The target is the iron-sulfur cluster assembly protein CyaY from Azotobacter vinelandii: MSLTEARFHELIDDLQQNVEDVFEDSDLDVDLENSAGVLSVRFENGSQLILSRQEPLRQLWLAARSGGFHFDYDEAGGRWICDASGDSLGELLARVTLEQIGEELEFPEL

The starting binder is an antibody Fv: VH: QVTLVESGGGVVQPGRSLRLSCAFSGFSLSTSGMGVGWIRQAPGKGLEWVAHIYWEDDKYYNPALKSRFTISRDNSKNTLYLQMNSLRAEDTAVYFCARIYYGSDYLFDYWGQGTTVTVSS VL: DIQMTQSPSFLSASVGDRVSITCKASQDIKRYVAWYQQKPGKAPKLLIYYASYLQSGVPDRFSGSGSGTDFTLTISSLQPEDFATYYCQQYYSYPWTFGQGTKLEIK

Structure prediction before any mutation:
């Protein structure tokens, strides 16, 4: 069953807030910007993560140093799943954060 | 305006080396979500991905070429390089430099006009 | 390596026609296909990414569709400037690979 437009935006808003909370609660010096529904996480070393919503496909897109990742929402599991690898968003965020800044962070079910 | 200009092509004998350069402007490779790469096209043939490099110096190569070709960059000069060693006749092609952009799903959105490499005895 | 096979290799059509070019991947690549246009003596130009997203500045007569292994580029009303060779590319896994090209000729 496909997501409604309203539910899609609600889920994206929730995941973006959870990601912001993880970084805000960390000891890391990061610049968080959420503008026009796009969340940007800029690290002290100048690298960045960008989380954007792609409404026509009901997808979350993550731009990271290692590439672009596309996530579908899995209603049954309550999390976002990468269409190429099957990784959850939380797993992939932890991996790319470790790759880009060498820090191990834990993300909730995303 | 984004531009990319390739140089360093020419005629070389098999077994020799050649270094290609790509001077680009309108963006910086130090900017997150950016990359640059090389794609080649043999005469009358299609496109072949050679290698690319991302803004944090992560490099990806066509495995068929990795033993002989090295991609590198100099961010202070906005320049991308391709070192090609042990050249063979099959390396004869036009070599394009192209930008990778996260807003185009990390695909090649702007291309130079290419530089021609001819490997011939 | 993932092979991309385009059909047809050559296509002849008139201005105003609707034309389609297909690309078949040797394995499931989800939506990870791009389409490029290359005019004689010029560099390629990105048209479509992620199977169906139109690149900025590309006319809306171009569209892409498909998922899995079968992909289609469609031009809804062919214009004189659309005479070119078209390439699909997969970017699901390295090495990134292109189709062999489809040359579109105007009758």
């Amino acid at each position: 069953m496909s997501l409604t437009e309203a539910r899609f935006h609600e889920l994206i808003d929730d995941l973006q807030q959870n990601v912001e909370d993880v970084f805000e609660d960390s000891d890391l010096d990061v610049d968080l910007e959420n503008s026009a529904g796009v969340l940007s996480v800029r690290f002290e070393n100048g690298s960045q993560l960008i989380l954007s919503r792609q409404e026509p496909l009901r997808q979350l897109w993550l731009a990271a140093r290692s590439g672009g990742f596309h996530f579908d929402y899995d209603e049954a599991g309550g999390r976002w799943i990468c269409d190429a690898s099957g990784d959850s968003l939380g797993e992939l965020l932890a991996r790319v954060t470790l790759e880009q800044i060498g820090e191990e962070l834990e993300f909730p079910e995303l | 305006q984004v531009t990319l200009v390739e140089s360093g092509g020419g005629v070389v004998q098999p077994g020799r080396s050649l270094r290609l350069s790509c001077a680009f402007s309108g963006f910086s490779l130090s900017t997150s979500g950016m990359g640059v790469g090389w794609i080649r096209q043999a005469p009358g043939k299609g496109l072949e991905w050679v290698a690319h490099i991302y803004w944090e110096d992560d490099k990806y190569y066509n495995p068929a070429l990795k033993s002989r070709f090295t991609i590198s960059r100099d961010n202070s000069k906005n320049t991308l390089y391709l070192q090609m060693n042990s050249l063979r006749a099959e390396d004869t092609a036009v070599y394009f430099c192209a930008r990778i952009y996260y807003g185009s799903d990390y695909l090649f959105d702007y291309w130079g006009q290419g530089t021609t490499v001819t490997v011939s005895s | 390596d993932i092979q991309m096979t385009q059909s047809p290799s050559f296509l002849s059509a008139s201005v105003g026609d609707r034309v389609s070019i297909t690309c078949k991947a040797s394995q499931d690549i989800k939506r990870y296909v791009a389409w490029y246009q290359q005019k004689p003596g010029k560099a390629p130009k990105l048209l479509i990414y992620y199977a169906s997203y139109l690149q900025s500045g590309v006319p809306d007569r171009f569209s892409g569709s498909g998922s899995g292994t079968d992909f289609t580029l469609t031009i809804s009303s062919l214009q004189p400037e659309d005479f070119a060779t078209y390439y699909c590319q997969q970017y699901y896994s390295y090495p990134w690979t292109f189709g062999q090209g489809t040359k579109l000729e105007i009758k």

Residues are numbered sequentially along each chain, not by an antibody scheme. All structures and outcomes here are computed predictions, not verified by measurement.

The site lies mostly on CyaY's strands and neighbouring loops. The heavy chain covers target Ile50, Ala63, Gly67 and Gly68 and forms salt bridges with target Arg65. Light-chain tyrosines gather around target Leu57, Trp61, His70 and Asp83. Each design edits the template, the best binder so far, beginning with the starting Fv.

## Design 1

Claim: heavy-chain Gly33Ala/Tyr102Trp and the template bind CyaY about equally. True or false?

Result: False; the variant is predicted to bind far better and becomes the template. In CDR-H1, Ala33 adds a methyl group that grazes target Gln48 and Ile50, where glycine makes no lasting contact. In CDR-H3, Trp102 lies against target Ile50 and Ala63, as tyrosine does, but with a larger ring system. Fuller cover of this nonpolar patch may explain the gain, though neither edit is tested alone.

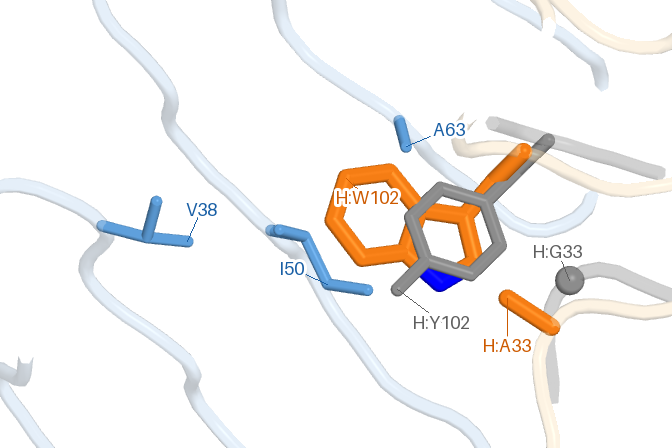
Heavy-chain Gly33Ala/Tyr102Trp beside target Val38, Ile50 and Ala63, with old side chains gray, new ones orange and target residues blue. These views use one predicted model apiece and draw its polar contacts as dashes; the text follows the consensus of the predictions, so the two can differ.

## Design 2

How does heavy-chain Met34Val/Ser104Asn/Tyr106Phe affect complex formation?

Result: It is predicted to leave complex formation about the same, so the template stays. Heavy-chain positions 34 and 104 make no lasting contact before or after. Lacking a hydroxyl, heavy-chain Phe106 loses the hydrogen bond to the backbone of target Ala64 but still rests on target Ala63, Gly67 and Gly68. The ring seems to be what matters against these small residues.

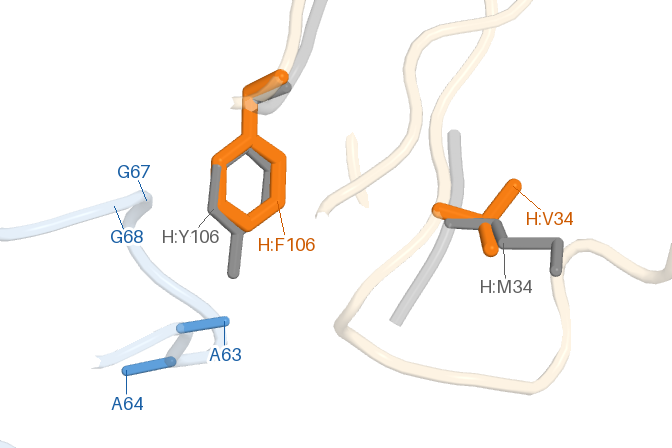
Heavy-chain Met34Val/Tyr106Phe with target Ala63, Ala64, Gly67 and Gly68.

## Design 3

Is heavy-chain Tyr54Thr/Asp58Trp/Tyr106Ile with light-chain Tyr53Leu/Tyr92Trp deleterious to binding?

Result: Yes, it is predicted to be strongly deleterious and is dropped. The complex cannot be modelled reliably, so only the old contacts offer clues. Heavy-chain Asp58 forms a salt bridge with target Arg65, heavy-chain Tyr106 covers target Gly67 and Gly68, and light-chain Tyr53 lies against target Gln54, Pro56, Leu57 and Trp61. The other two edited residues only skim CyaY. Removing the charge and those two rings is plausibly costly, but no single edit can be blamed.

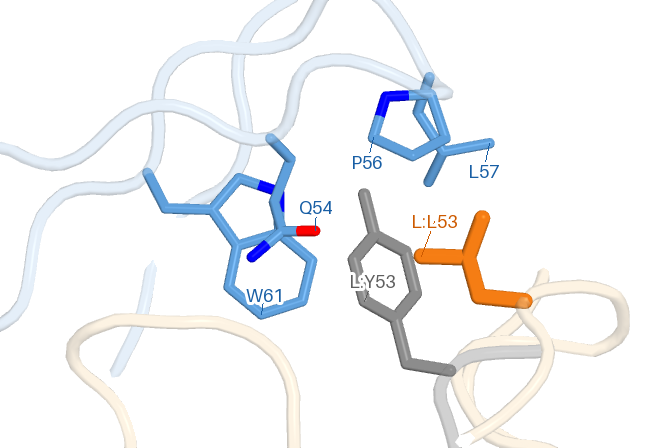
Light-chain Tyr53Leu with target Gln54, Pro56, Leu57 and Trp61.

## Design 4

Claim: heavy-chain Met34Val/Tyr101Glu/Gly103Ser/Ser104Asn/Tyr106Phe binds about as well as the template. True or false?

Result: False; predicted binding is slightly better, and all five edits carry forward. Heavy-chain Phe106 again keeps its packing and gives up the hydrogen bond, while the other four positions have no steady hold on CyaY. Comparison with Design 2 points to heavy-chain Tyr101Glu/Gly103Ser. The contacts do not explain the gain, though this pair might influence the shape of CDR-H3.

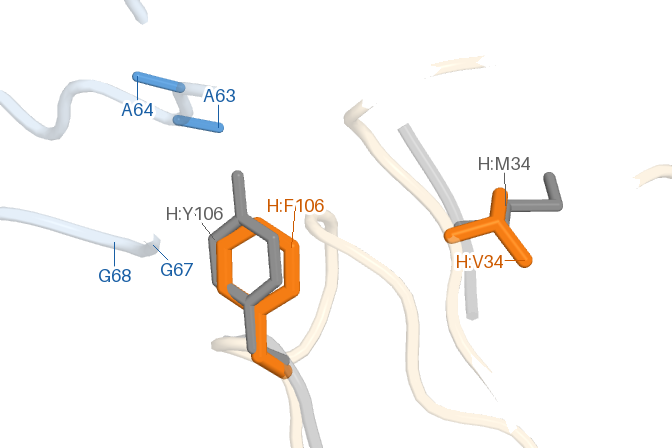
Heavy-chain Met34Val/Tyr106Phe with target Ala63, Ala64, Gly67 and Gly68.

## Design 5

What does heavy-chain Glu101Tyr with light-chain Tyr53Trp/Tyr94Thr do to complex formation?

Result: Complex formation is predicted to be strongly disfavoured, and the template stays. No dependable bound structure emerges. Of the replaced residues, only light-chain Tyr53 in CDR-L2 steadily touches CyaY. Tryptophan may be too bulky for its place beside target Leu57 and Trp61, although the accompanying edits could contribute.

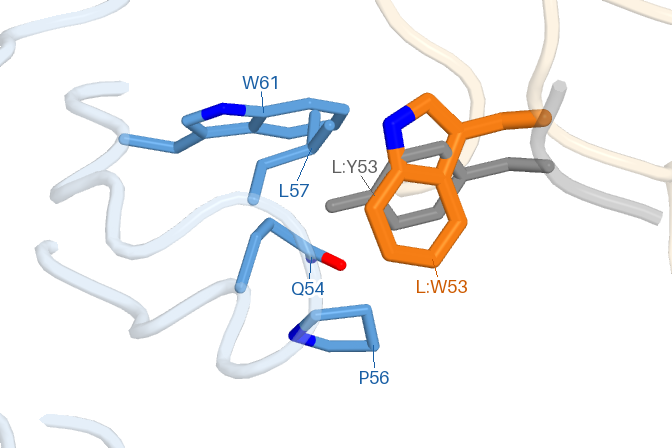
Light-chain Tyr53Trp with target Gln54, Pro56, Leu57 and Trp61.

## Design 6

Does heavy-chain Trp55Tyr/Ser103Gln with light-chain Tyr53Phe harm binding?

Result: No, it is predicted to be neutral, and it is not kept. Light-chain Phe53 loses target Pro56 but retains Gln54, Leu57 and Trp61, suggesting that a ring of tyrosine's size suffices. In CDR-H2, Tyr55 gives up packing against target Arg65 and adds a hydrogen bond to the backbone of target Ser47. Heavy-chain Glu56 gains a salt bridge to that arginine, perhaps compensating. Heavy-chain position 103 stays off the target.

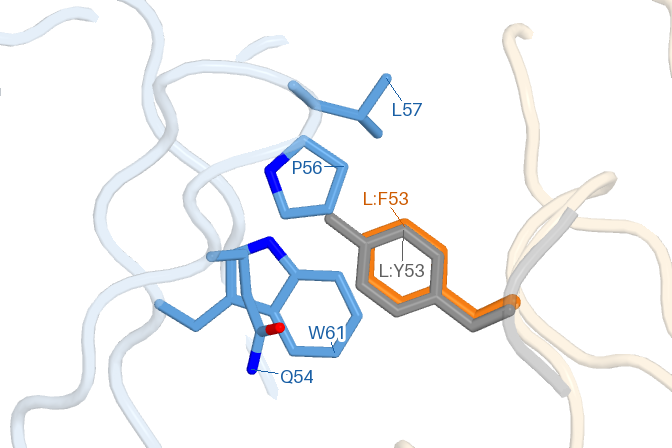
Light-chain Tyr53Phe with target Gln54, Pro56, Leu57 and Trp61.

## Design 7

Claim: heavy-chain Thr31Asp/Ser103Gln and the template bind about equally. True or false?

Result: True, predicted binding is about equal, and the template stays. In CDR-H1, Thr31 only brushes target Arg42 and Gln48, whereas Asp31 hydrogen-bonds to that glutamine. Heavy-chain Gln103 adds no contact, though heavy-chain Tyr54 now meets target Gly67. The new hydrogen bond may do little more than replace bonds to water.

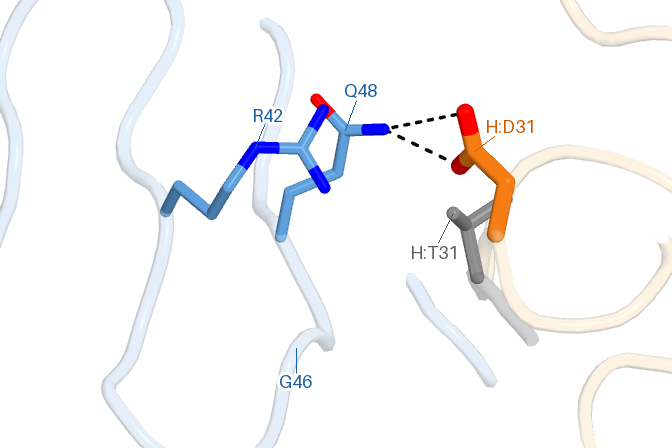
Heavy-chain Thr31Asp with target Arg42, Gly46 and Gln48.

## Design 8

How does complex formation respond to heavy-chain Glu101Thr/Ser103Met with light-chain Tyr94Thr?

Result: It is predicted to be slightly disfavoured, so the edits are dropped. None of these CDR-H3 and CDR-L3 positions steadily touches CyaY with either side chain, so the contacts do not explain the loss.

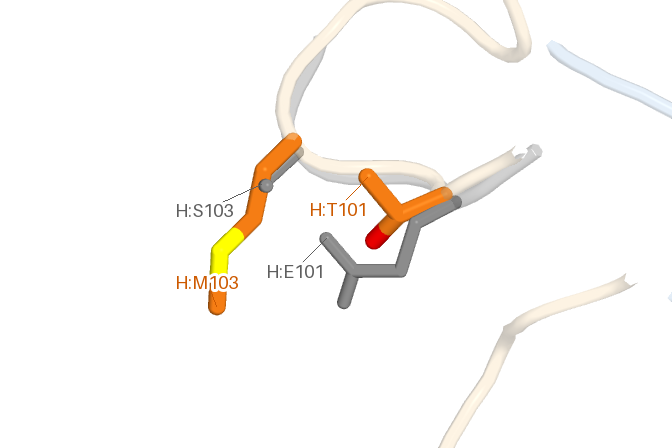
Heavy-chain Glu101Thr/Ser103Met, with no target residue near enough to draw.

## Design 9

Is heavy-chain Ala33Val/Glu101Thr with light-chain Tyr94Thr deleterious to binding?

Result: No, the modelled effect is neutral, and the template stays. Heavy-chain Val33 settles against target Ile50, which alanine only grazes. The other two positions remain out of contact. The added nonpolar packing may be too small to register, or another edit may offset it.

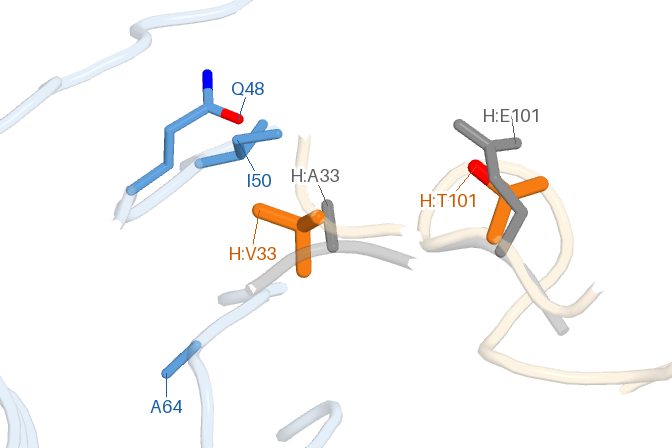
Heavy-chain Ala33Val/Glu101Thr with target Gln48, Ile50 and Ala64.

## Design 10

Claim: heavy-chain Ala33Val with light-chain Tyr94Thr binds about as well as the template. True or false?

Result: False; the variant is predicted to bind slightly better and becomes the template. The branched side chain of heavy-chain Val33 reaches both Ile50 and Ala63 on the target, and heavy-chain Glu56 gains packing against target Arg65. Light-chain Thr94 makes no lasting contact, so valine is the likelier contributor, though it is not isolated. This design differs from Design 9 only in keeping heavy-chain Glu101, suggesting a small preference for glutamate over threonine here.

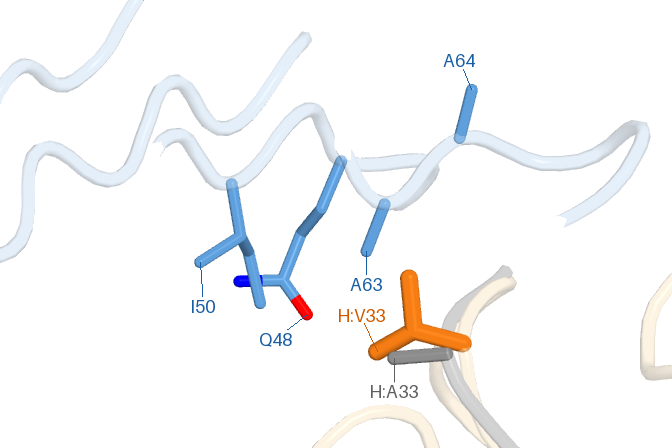
Heavy-chain Ala33Val with target Gln48, Ile50, Ala63 and Ala64.

## Design 11

What is the effect of heavy-chain Ser32Leu/Val33Glu/Trp102Tyr on complex formation?

Result: Complex formation is predicted to be strongly disfavoured, and the edits are dropped. Heavy-chain Leu32 loses serine's hydrogen bond to the backbone of target Gln48 and its packing against target Ser47 and Arg65. Heavy-chain Glu33 leaves target Ile50 and Ala63 and bonds to the backbone of target Gln48 and Arg65 instead. Heavy-chain Tyr102 still meets the nonpolar patch, but with a smaller ring. Thinner cover there and the lost serine contacts probably outweigh the new bonds, though the three effects cannot be separated.

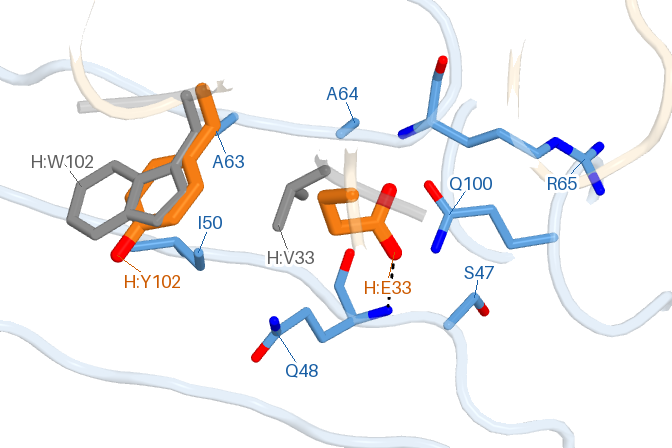
Heavy-chain Val33Glu/Trp102Tyr with target Ser47, Gln48, Ile50, Ala63 and Arg65.

## Design 12

Does heavy-chain His52Leu/Glu101Thr/Ser103Gln impair binding?

Result: No, it is predicted to be neutral, and the template stays. None of the edited positions holds CyaY before or after. Nearby in CDR-H2, Tyr54 and Trp55 take up packing against target Arg65 as Glu56 releases it, and heavy-chain Tyr54 bonds to the backbone of target Ala64. These shifts appear to bring no net benefit.

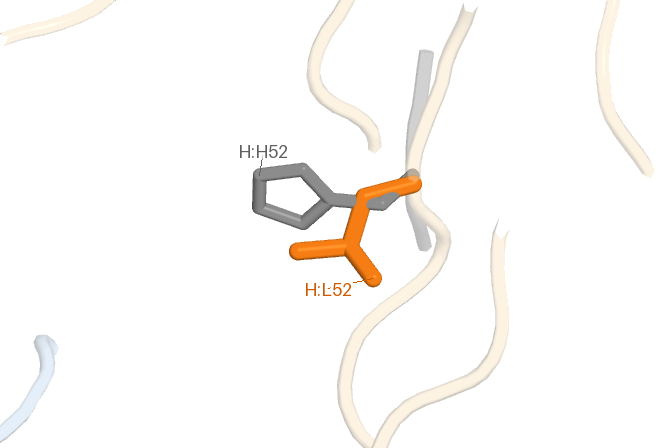
Heavy-chain His52Leu, with no target residue near enough to draw.

## Design 13

Claim: heavy-chain Val33Ala/Glu101Thr with light-chain Thr94Tyr matches the template in binding. True or false?

Result: False; the variant is predicted to bind worse and is dropped. Heavy-chain Ala33 only skims target Gln48 and Ile50, and neighbouring heavy-chain Ser32 loses its contacts. The other edited positions stay off the target. New hydrogen bonds from heavy-chain Thr31 and Tyr54 apparently fail to make up for the looser fit.

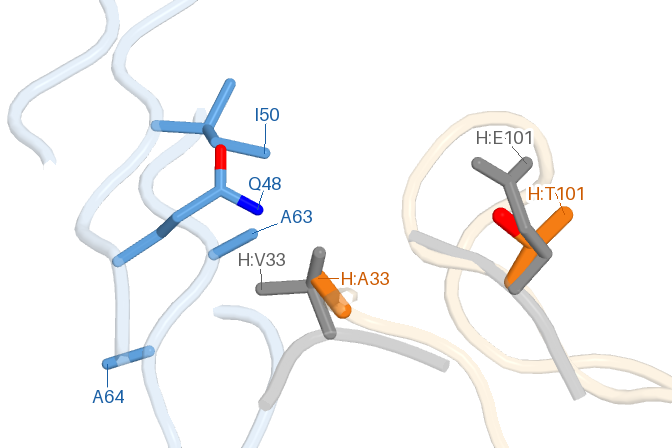
Heavy-chain Val33Ala/Glu101Thr with target Gln48, Ile50, Ala63 and Ala64.

## Design 14

How does heavy-chain Val33Ala/Glu101Tyr/Ser103Gln affect complex formation?

Result: Complex formation is predicted to be disfavoured, and the template stays. Heavy-chain Ala33 loses target Ala63 and scarcely reaches target Ile50, while heavy-chain Ser32 parts from target Arg65. Neither CDR-H3 edit adds a contact. The alanine shared with Design 13 suggests that valine's packing matters, although both designs also replace heavy-chain Glu101.

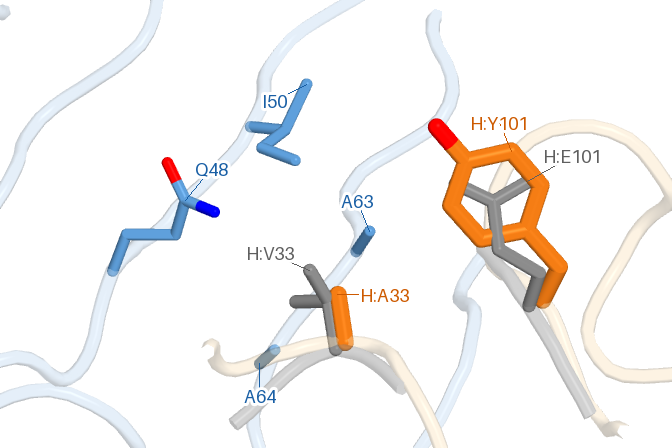
Heavy-chain Val33Ala/Glu101Tyr with target Gln48, Ile50, Ala63 and Ala64.

## The final design

Design 10 is the best overall and is predicted to bind far better than the starting Fv. It carries heavy-chain Gly33Val/Met34Val/Tyr101Glu/Tyr102Trp/Gly103Ser/Ser104Asn/Tyr106Phe and light-chain Tyr94Thr.

Its sequence is: VH: QVTLVESGGGVVQPGRSLRLSCAFSGFSLSTSVVGVGWIRQAPGKGLEWVAHIYWEDDKYYNPALKSRFTISRDNSKNTLYLQMNSLRAEDTAVYFCARIEWSNDFLFDYWGQGTTVTVSS VL: DIQMTQSPSFLSASVGDRVSITCKASQDIKRYVAWYQQKPGKAPKLLIYYASYLQSGVPDRFSGSGSGTDFTLTISSLQPEDFATYYCQQYYSTPWTFGQGTKLEIK

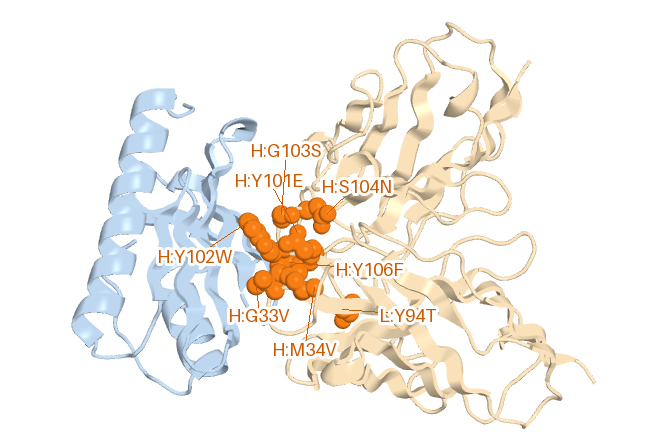
The final complex, with CyaY pale blue, the binder pale orange and side chains that differ from the start as orange spheres.

## What CyaY wants from a binder

The predictions favour nonpolar cover over target Ile50 and Ala63, with valine at heavy-chain 33 and tryptophan at heavy-chain 102. They also favour a small polar residue at heavy-chain 32 to bond with the backbone of target Gln48, and phenylalanine or tyrosine at heavy-chain 106 over target Gly67 and Gly68. Every improved design keeps an acid at heavy-chain 58, facing target Arg65.

At light-chain 53, tyrosine or phenylalanine suits the surface around target Leu57 and Trp61. Light-chain Tyr32, Tyr49 and Tyr50 together supply packing and hydrogen bonds around target Gln59, Trp61, His70 and Asp83, but they are never edited, so their importance is inferred from contacts alone.

The predictions disfavour combinations that put leucine or tryptophan at light-chain 53, remove the acid at heavy-chain 58 along with the ring at 106, or bring bulk to heavy-chain 32 and charge to 33. Each warning rests on several simultaneous edits. Extra hydrogen bonds bring no clear predicted gain, so well-fitted nonpolar packing looks like the better investment.